Tuning a minibinder against a MoaD/ThiS family protein

The starting design was a 91-residue minibinder that laid two helices across the strands and neighbouring loops of its target, a MoaD/ThiS family protein from the TACK group of archaea. Plausible as they may be, all structures and binding effects described here were computed, not measured.

Target sequence: MEGGGLRVKVVLASIYREAAGVKELDLNLPEGATLRDLLLKLAELYGGPFTRLMAEDGSISRDALLFVNGMSLRDASSKLKEGDFVFIASENVEAEASFIKNK

Starting design: MSFIERVRKKLKSLHDIEQEYKEAMGGRYTKEVQRNVRKEISSVMLNLIASKKELTPSEKEKVEEVKAFLEDYVEGKVSDEETREFIKNLN

The predicted pose of the binder on its target:
């Protein structure tokens, strides 16, 4: 039995929802997976703004609103656990406001 | 666009994001979670306000209104309707 993984729910808003084309997804990650592993997985899946969520030095973009279980989490080495609820949005409103007005 | 309009639009967007998170999280969106999320929103707003070195007297007055609102917002002293009304009337 392959019971050594963990499953997280990822909810996307702002440019991340637009880039992924989905509002939410469930991801299976290896046991011991960190926030870094999650963010790299999202960048692999969707590209675009996800590739800019985390810098080379592991710091998370200042534009990102990233919450795990309702707590702002910005330490990429933090371990995730089964059932974690991850929310990712952008606080960069100027680009979004422009798109909204044009529609 | 004016600076106050930038502040208004950013606050609206951040509150919309908070409401999306509340809906998605459902019953797990406790009062403690709301406070934590709104503290982050408040921090973003205060950083935007601080980014402009010189404010006109009119801008200073509006900024003080926003700061007072943010305190009540984080403390849960304003309803979602009161929040939308504040944002709508911020000019």
């Amino acid at each position: 039995m392959e019971g050594g993984g963990l499953r997280v729910k990822v909810v996307l808003a702002s440019i991340y929802r637009e880039a992924a084309g989905v509002k939410e997804l469930d991801l299976n990650l290896p046991e011991g997976a960190t926030l870094r592993d999650l963010l790299l997985k999202l960048a692999e899946l969707y590209g675009g703004p996800f590739t800019r969520l985390m810098a080379e030095d592991g710091s998370i973009s200042r534009d990102a609103l990233l919450f795990v279980n309702g707590m702002s989490l910005r330490d990429a080495s933090s371990k995730l656990k089964e059932g974690d609820f991850v929310f990712i949005a952008s606080e960069n409103v100027e680009a979004e406001a422009s798109f909204i007005k044009n529609k | 666009m004016s600076f106050i309009e930038r502040v208004r639009k950013k606050l609206k967007s951040l509150h919309d994001i908070e409401q999306e998170y509340k809906e998605a999280m459902g019953g797990r969106y406790t009062k403690e979670v709301q406070r934590n999320v709104r503290k982050e929103i408040s921090s973003v707003m205060l950083n935007l306000i601080a980014s402009k070195k010189e404010l006109t007297p009119s801008e200073k007055e509006k900024v003080e209104e926003v700061k007072a609102f943010l305190e009540d917002y984080v403390e849960g002293k304003v309803s979602d309707e009161e929040t939308r009304e504040f944002i709508k009337n911020l000019n």

Helix 1 supplied most of the interface. At its centre, binder Ile17 rested on target Leu65, Phe87 and Ala89, while binder Tyr21 lay against target Phe67, Gly70, Phe85 and Phe87 and hydrogen-bonded to the Gly70 backbone. Binder Arg6, Lys10 and Glu20 formed salt bridges with target Glu94, Glu91 and Arg17, respectively. From helix 2, Val33, Asn36, Val37 and Glu40 covered target Phe67, Gly70 and Met71, and binder Val44 touched target Glu91.

Each step made one or two replacements in the template, meaning the best design up to that point, and was judged against it.

1. I'd call Ile17Leu neutral for predicted binding. Binder Ile17 had touched target Leu65, Phe87 and Ala89, whereas leucine, the same size but branched differently, kept only Ala89. The thinner packing carried no evident cost, suggesting some tolerance of shape here. The template kept isoleucine.

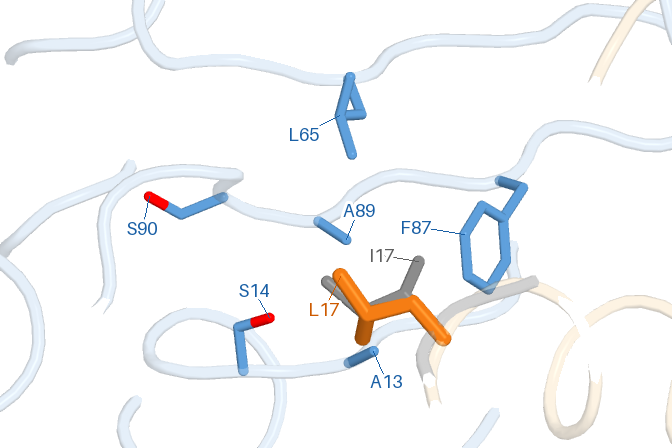
Ile17Leu beside target Leu65, Phe87 and Ala89, with the old side chain gray, the new one orange and target residues blue. The close-ups each come from a single predicted structure, whose polar contacts are dashed; the discussion ignores those that don't recur across predictions.

2. With Ala24Trp/Val33Gln, the binder was predicted to bind far less readily. Binder Ala24 had sat against target Val11, and binder Val33 against target Gly70. The variant could not be placed reliably on the target, so its contacts were unknown. Tryptophan may have been too bulky or glutamine too polar, but their effects were not separated. Neither was kept.

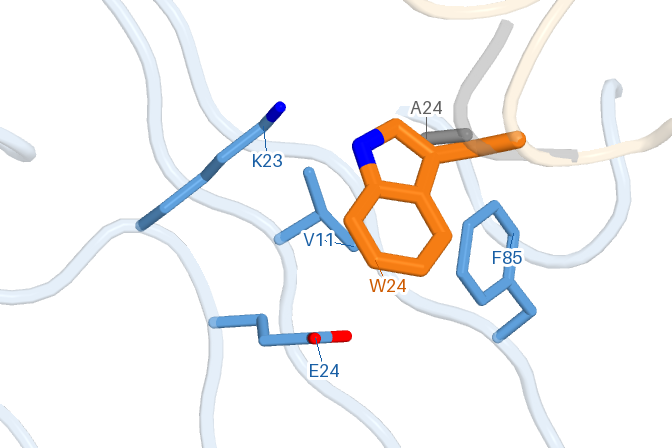
Ala24Trp with target Val11, Lys23, Glu24 and Phe85.

3. The bottom line on Val44Ile was essentially unchanged predicted binding. On binder helix 2, isoleucine preserved valine's contact with target Glu91 and also reached target Leu65. This added hydrophobic contact brought no clear benefit, and valine stayed.

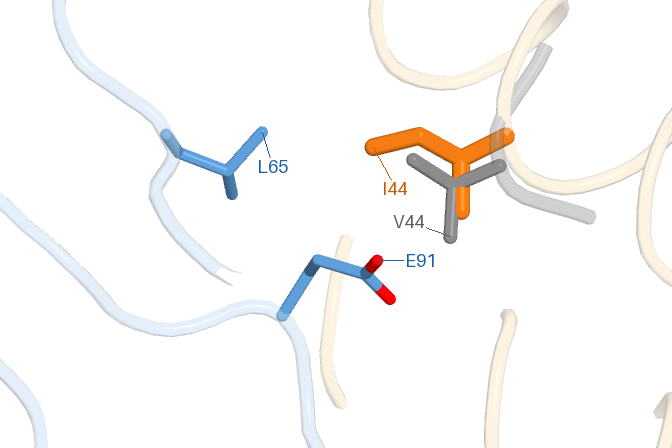
Val44Ile beside target Leu65 and Glu91.

4. The modelled grip of the Val44Leu variant loosened. Leucine also touched target Leu65 and Glu91, and binder Arg28, in the loop between the helices, gained a contact with target Phe85. These contacts did not explain why leucine fared worse than valine when isoleucine had not. The template was unchanged.

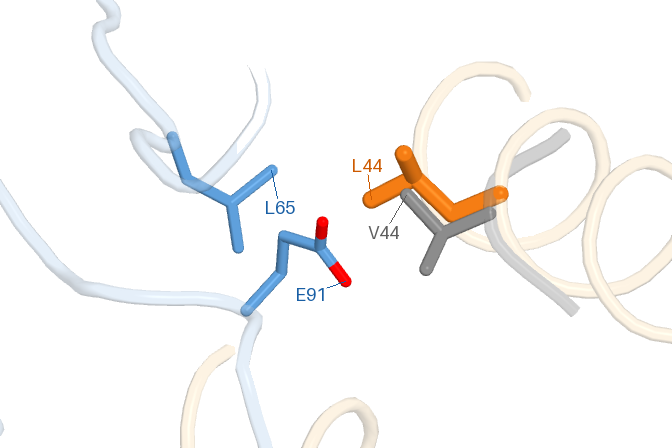
Val44Leu beside target Leu65 and Glu91.

5. In the Lys10Glu variant, predicted binding was far weaker than in the template. Lys10, on binder helix 1, had formed a salt bridge with target Glu91, hydrogen-bonded to its backbone and leaned on target Val93. Glutamate only grazed target Glu91, Asn92 and Val93. Reversing the charge probably turned attraction to this acidic stretch into repulsion, and lysine was retained.

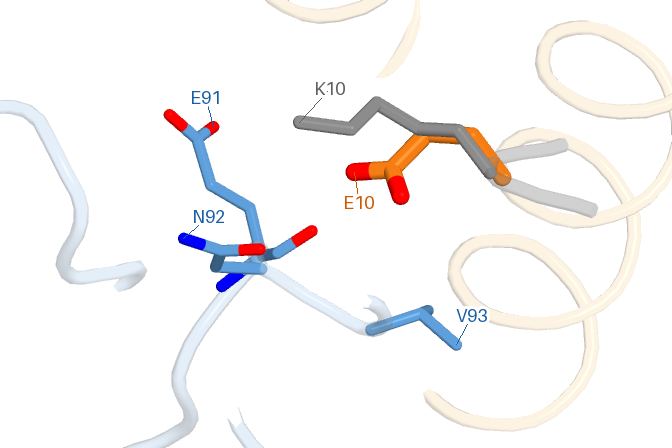
Lys10Glu with target Glu91, Asn92 and Val93.

6. For Tyr21Lys/Glu40Pro, the computed verdict was strongly detrimental. Binder Tyr21 had covered the target's cluster of phenylalanines, and binder Glu40 had touched one of them, Phe67. No dependable arrangement of the complex emerged for the variant. A charge on that oily surface, a proline disturbing helix 2, or both could have been responsible. The pair was discarded.

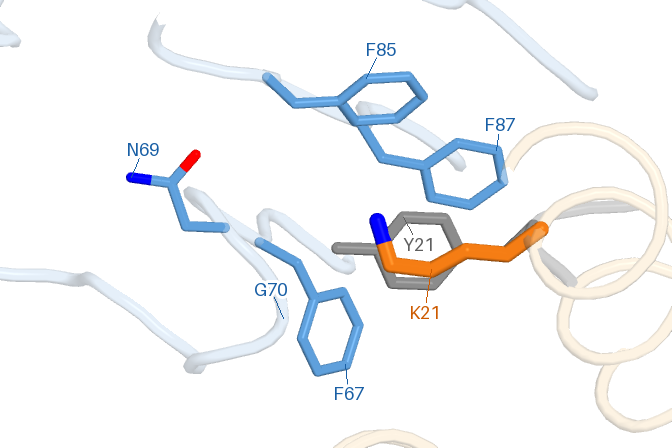
Tyr21Lys, with the variant laid onto the earlier design's pose, near target Phe67, Gly70, Phe85 and Phe87.

7. I'd call Tyr21Phe a winner for predicted binding. Removing the hydroxyl cost the binder its hydrogen bond to the backbone of target Gly70, but the ring still met target Phe67, Gly70, Phe85 and Phe87. Burying a hydroxyl means stripping water from it, and in this largely nonpolar site the hydrogen bond may not have repaid that cost. This variant became the template.

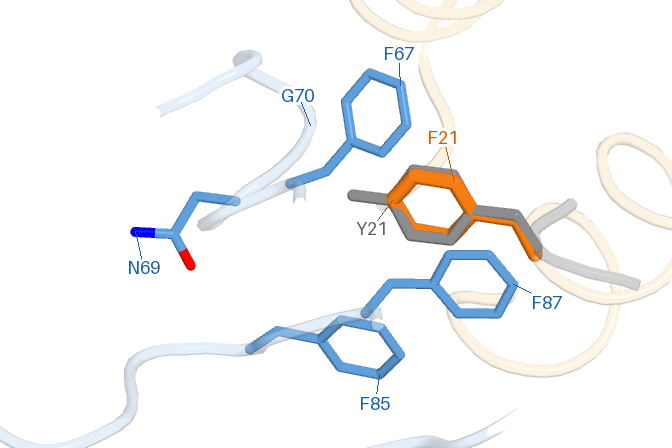
Tyr21Phe among target Phe67, Gly70, Phe85 and Phe87.

8. Carrying Lys10Ala/Asp16Glu, the binder was expected to bind much less readily. Alanine touched target Val93 but could make neither lysine's salt bridge nor its backbone hydrogen bond with target Glu91. Binder position 16 had no lasting target contact in either form. Together with step 5, this made loss of the lysine the likelier cause, although the pair was not separated. Both replacements were dropped.

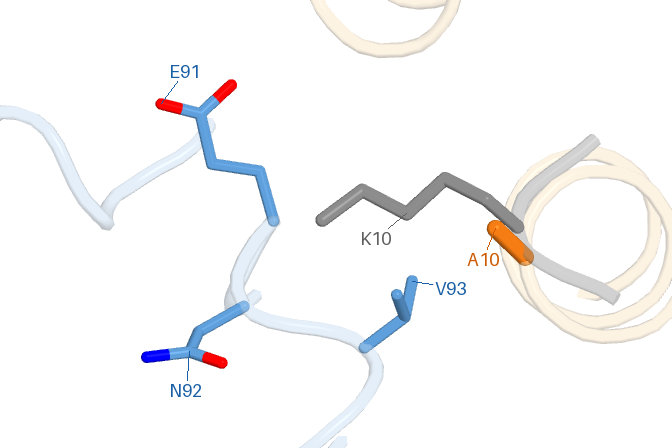
Lys10Ala with target Glu91, Asn92 and Val93.

9. The bottom line on Val44Thr was poorer predicted binding. Threonine kept valine's contact with target Glu91 and added a hydrogen bond to it, but binder Lys10 lost its salt bridge to that same residue. The new bond may have displaced a more valuable interaction. Valine remained in the template.

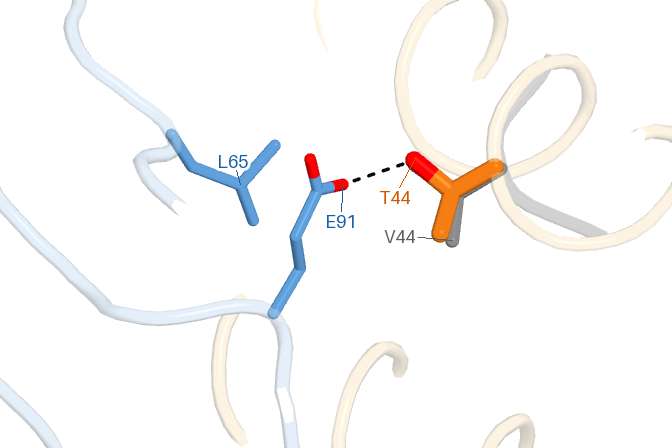
Val44Thr beside target Leu65 and Glu91.

10. The predicted grip of the Leu14Tyr variant loosened sharply. Leu14, on binder helix 1, had rested on target Glu91. Tyrosine also reached target Leu65 and Ser90 and hydrogen-bonded to the backbones of target Asp63 and Glu91. Binder Lys10 gained a salt bridge to target Asp63, and binder Glu40 a hydrogen bond to target Ser72. However, Lys10 lost its bond to the Glu91 backbone, and binder Ala24 and Met25 parted from target Val11 and Asn69, respectively. The large ring may have bought local contacts by unseating the helix. It was not kept.

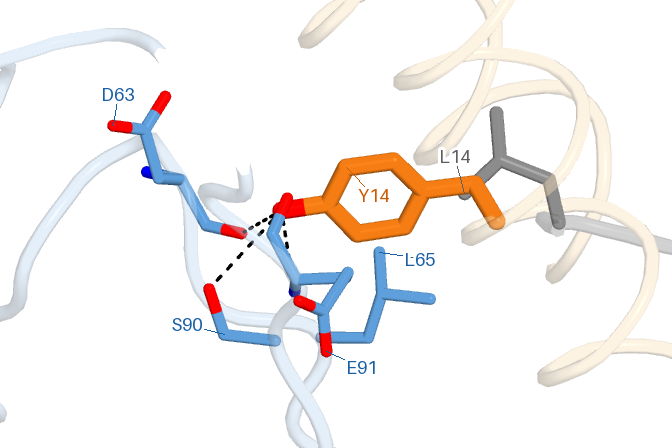
Leu14Tyr with target Asp63, Leu65, Ser90 and Glu91.

11. In the Glu5Asp/Ala24Leu variant, computed binding was much weaker than in the template. Binder position 5 made no stable contact before or after. Leucine kept alanine's contact with target Val11 and added target Lys23, but binder Phe21 left target Gly70, and binder Arg28 lost its hydrogen bond to target Asn69. As in step 2, crowding at position 24 was plausible, though neither step isolated it. The template stood.

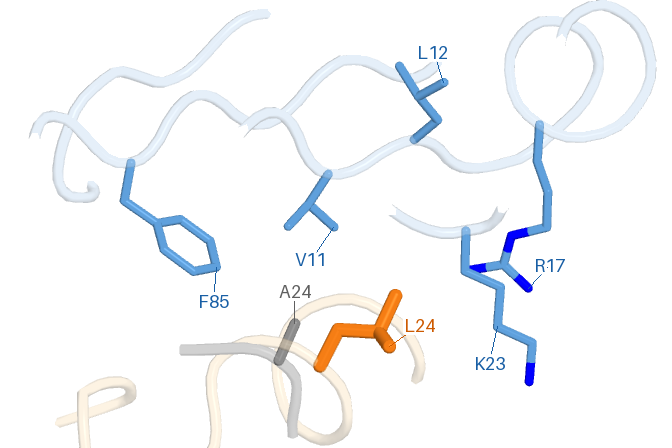
Ala24Leu near target Val11, Lys23 and Phe85.

12. For Val44Arg, the predicted verdict was beneficial. Where valine had merely touched target Glu91, arginine formed a salt bridge with it, lay along target Leu65 and hydrogen-bonded to the backbones of target Arg62 and Ala64. Its long reach and charged tip offered a combination that isoleucine, leucine and threonine lacked. These gains apparently outweighed the nearby positive charge of target Arg74 and two lost hydrogen bonds, from binder Lys10 to the target Glu91 backbone and from binder Arg28 to target Asn69. Arg44 joined Phe21 in the template.

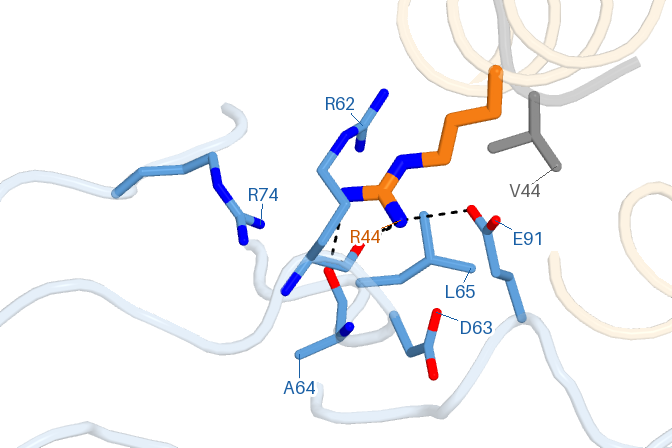
Val44Arg with target Arg62, Ala64, Leu65, Arg74 and Glu91.

13. I'd call Lys9Ser/Glu20Met neutral for modelled binding. Binder Lys9 had only brushed target Glu94, and serine made no persistent contact. Methionine gave up binder Glu20's salt bridge with target Arg17 and just skimmed target Ala13 and Phe87. That bridge therefore seemed dispensable, unless the two replacements offset each other. Neither was carried forward.

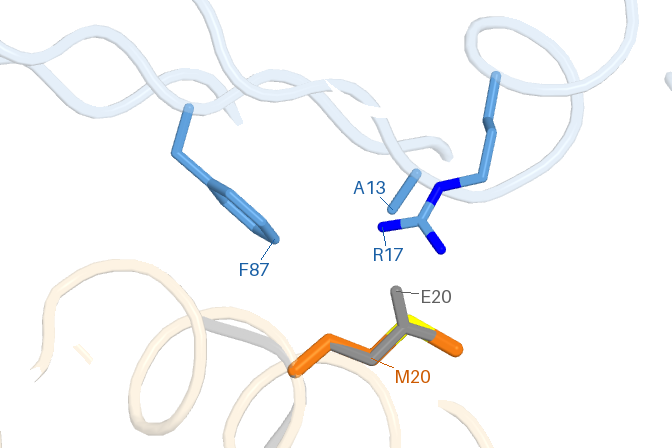
Glu20Met with target Ala13, Arg17 and Phe87.

14. With Lys9Gln/Phe21Tyr, the binder was predicted to bind less readily. Glutamine lost lysine's faint contact with target Glu94, while tyrosine kept the ring's packing and restored the hydrogen bond to the target Gly70 backbone. The decline agreed with the preference for phenylalanine in step 7, though glutamine may have contributed. The template was left alone.

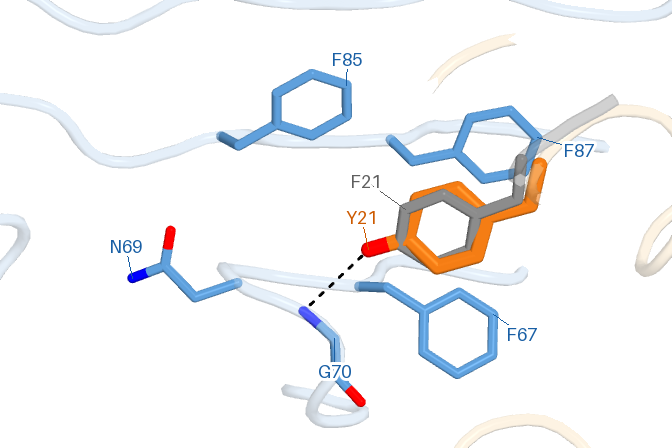
Phe21Tyr among target Phe67, Gly70, Phe85 and Phe87.

15. The bottom line on Asn47Ser was that predicted binding stayed about the same. Neither side chain at this position on binder helix 2 engaged the target consistently. Binder Arg28 regained its hydrogen bond to target Asn69 without evident benefit, and asparagine was retained.

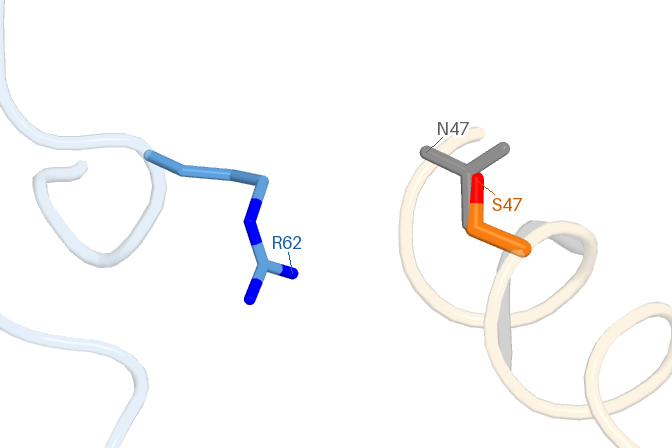
Asn47Ser shown with target Arg62.

16. The computed grip of the Lys10Arg variant neither tightened nor loosened appreciably. Arginine preserved the salt bridge to target Glu91 and also lay against that residue. Set beside steps 5 and 8, this suggested that positive charge mattered more than which side chain delivered it. Lysine stayed.

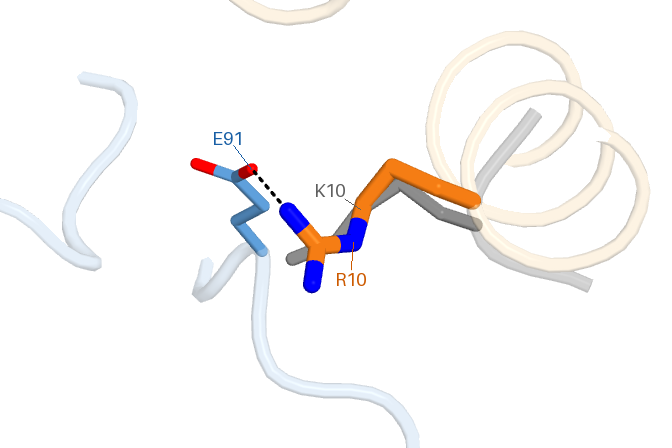
Lys10Arg beside target Glu91.

17. In the Ser13Lys/Ile41Phe variant, predicted binding was stronger than in the template. Ser13, on binder helix 1, had scarcely reached target Glu91 and Val93, whereas lysine rested on Val93 and formed a salt bridge with target Glu96. On binder helix 2, Ile41 had made no sustained contact, whereas phenylalanine met target Leu65 and Phe67. Binder Phe21 lost its contact with target Gly70. The added charge pair, the wider hydrophobic cover or both could have produced the gain, and both replacements were kept.

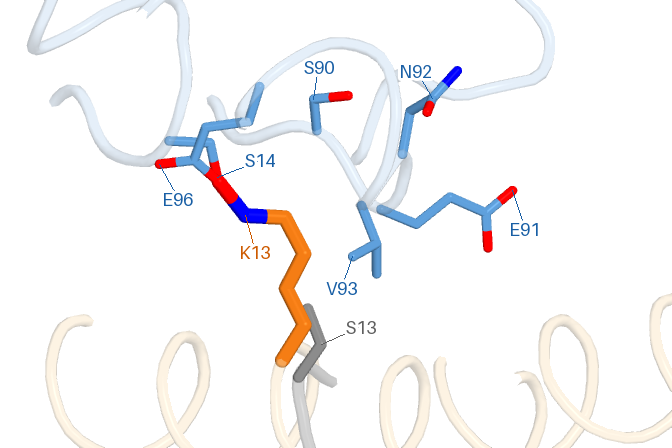
Ser13Lys near target Glu91, Val93 and Glu96.

The best design overall carried Ser13Lys/Tyr21Phe/Ile41Phe/Val44Arg. Its predicted binding was far better than that of the starting design, and its interface was modelled with confidence.

Final design: MSFIERVRKKLKKLHDIEQEFKEAMGGRYTKEVQRNVRKEFSSRMLNLIASKKELTPSEKEKVEEVKAFLEDYVEGKVSDEETREFIKNLN

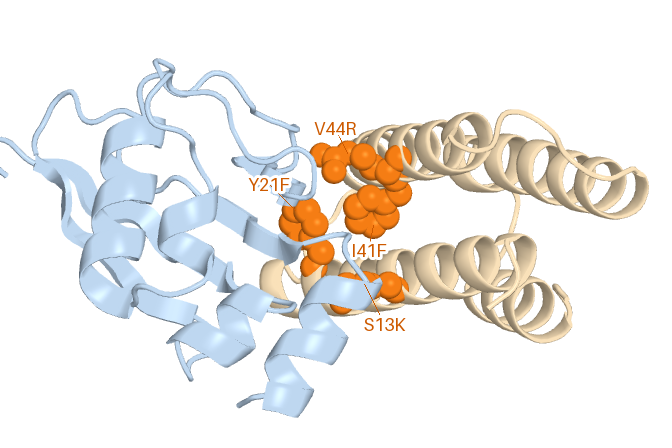
The whole final complex, with the target pale blue, the binder pale orange and the side chains that differ from the start as orange spheres.

The predictions favored a hydrophobic centre over the target's strands. Binder position 21 did best with phenylalanine against target Phe67, Phe85 and Phe87, and position 17 accepted isoleucine or leucine. Beside that centre, they favored positive side chains facing the target's glutamates: lysine or arginine at binder position 10 and arginine at 44, both paired with target Glu91, with Arg44 also reaching the target backbone. Binder Lys13 and Phe41 extended the charged and hydrophobic regions, respectively, but were supported only as a pair.

The predictions argued against removing or reversing the charge at binder position 10, and against tyrosine at 14 or leucine or threonine at 44. Less certainly, because they came in paired replacements, they disfavored bulk at 24, glutamine at 33, lysine at 21 and proline at 40. Extra contacts and hydrogen bonds alone were a poor guide. The favored binder kept Leu14 and a small Ala24, covered the target's phenylalanines with nonpolar side chains and met its acidic stretch with long, positive ones.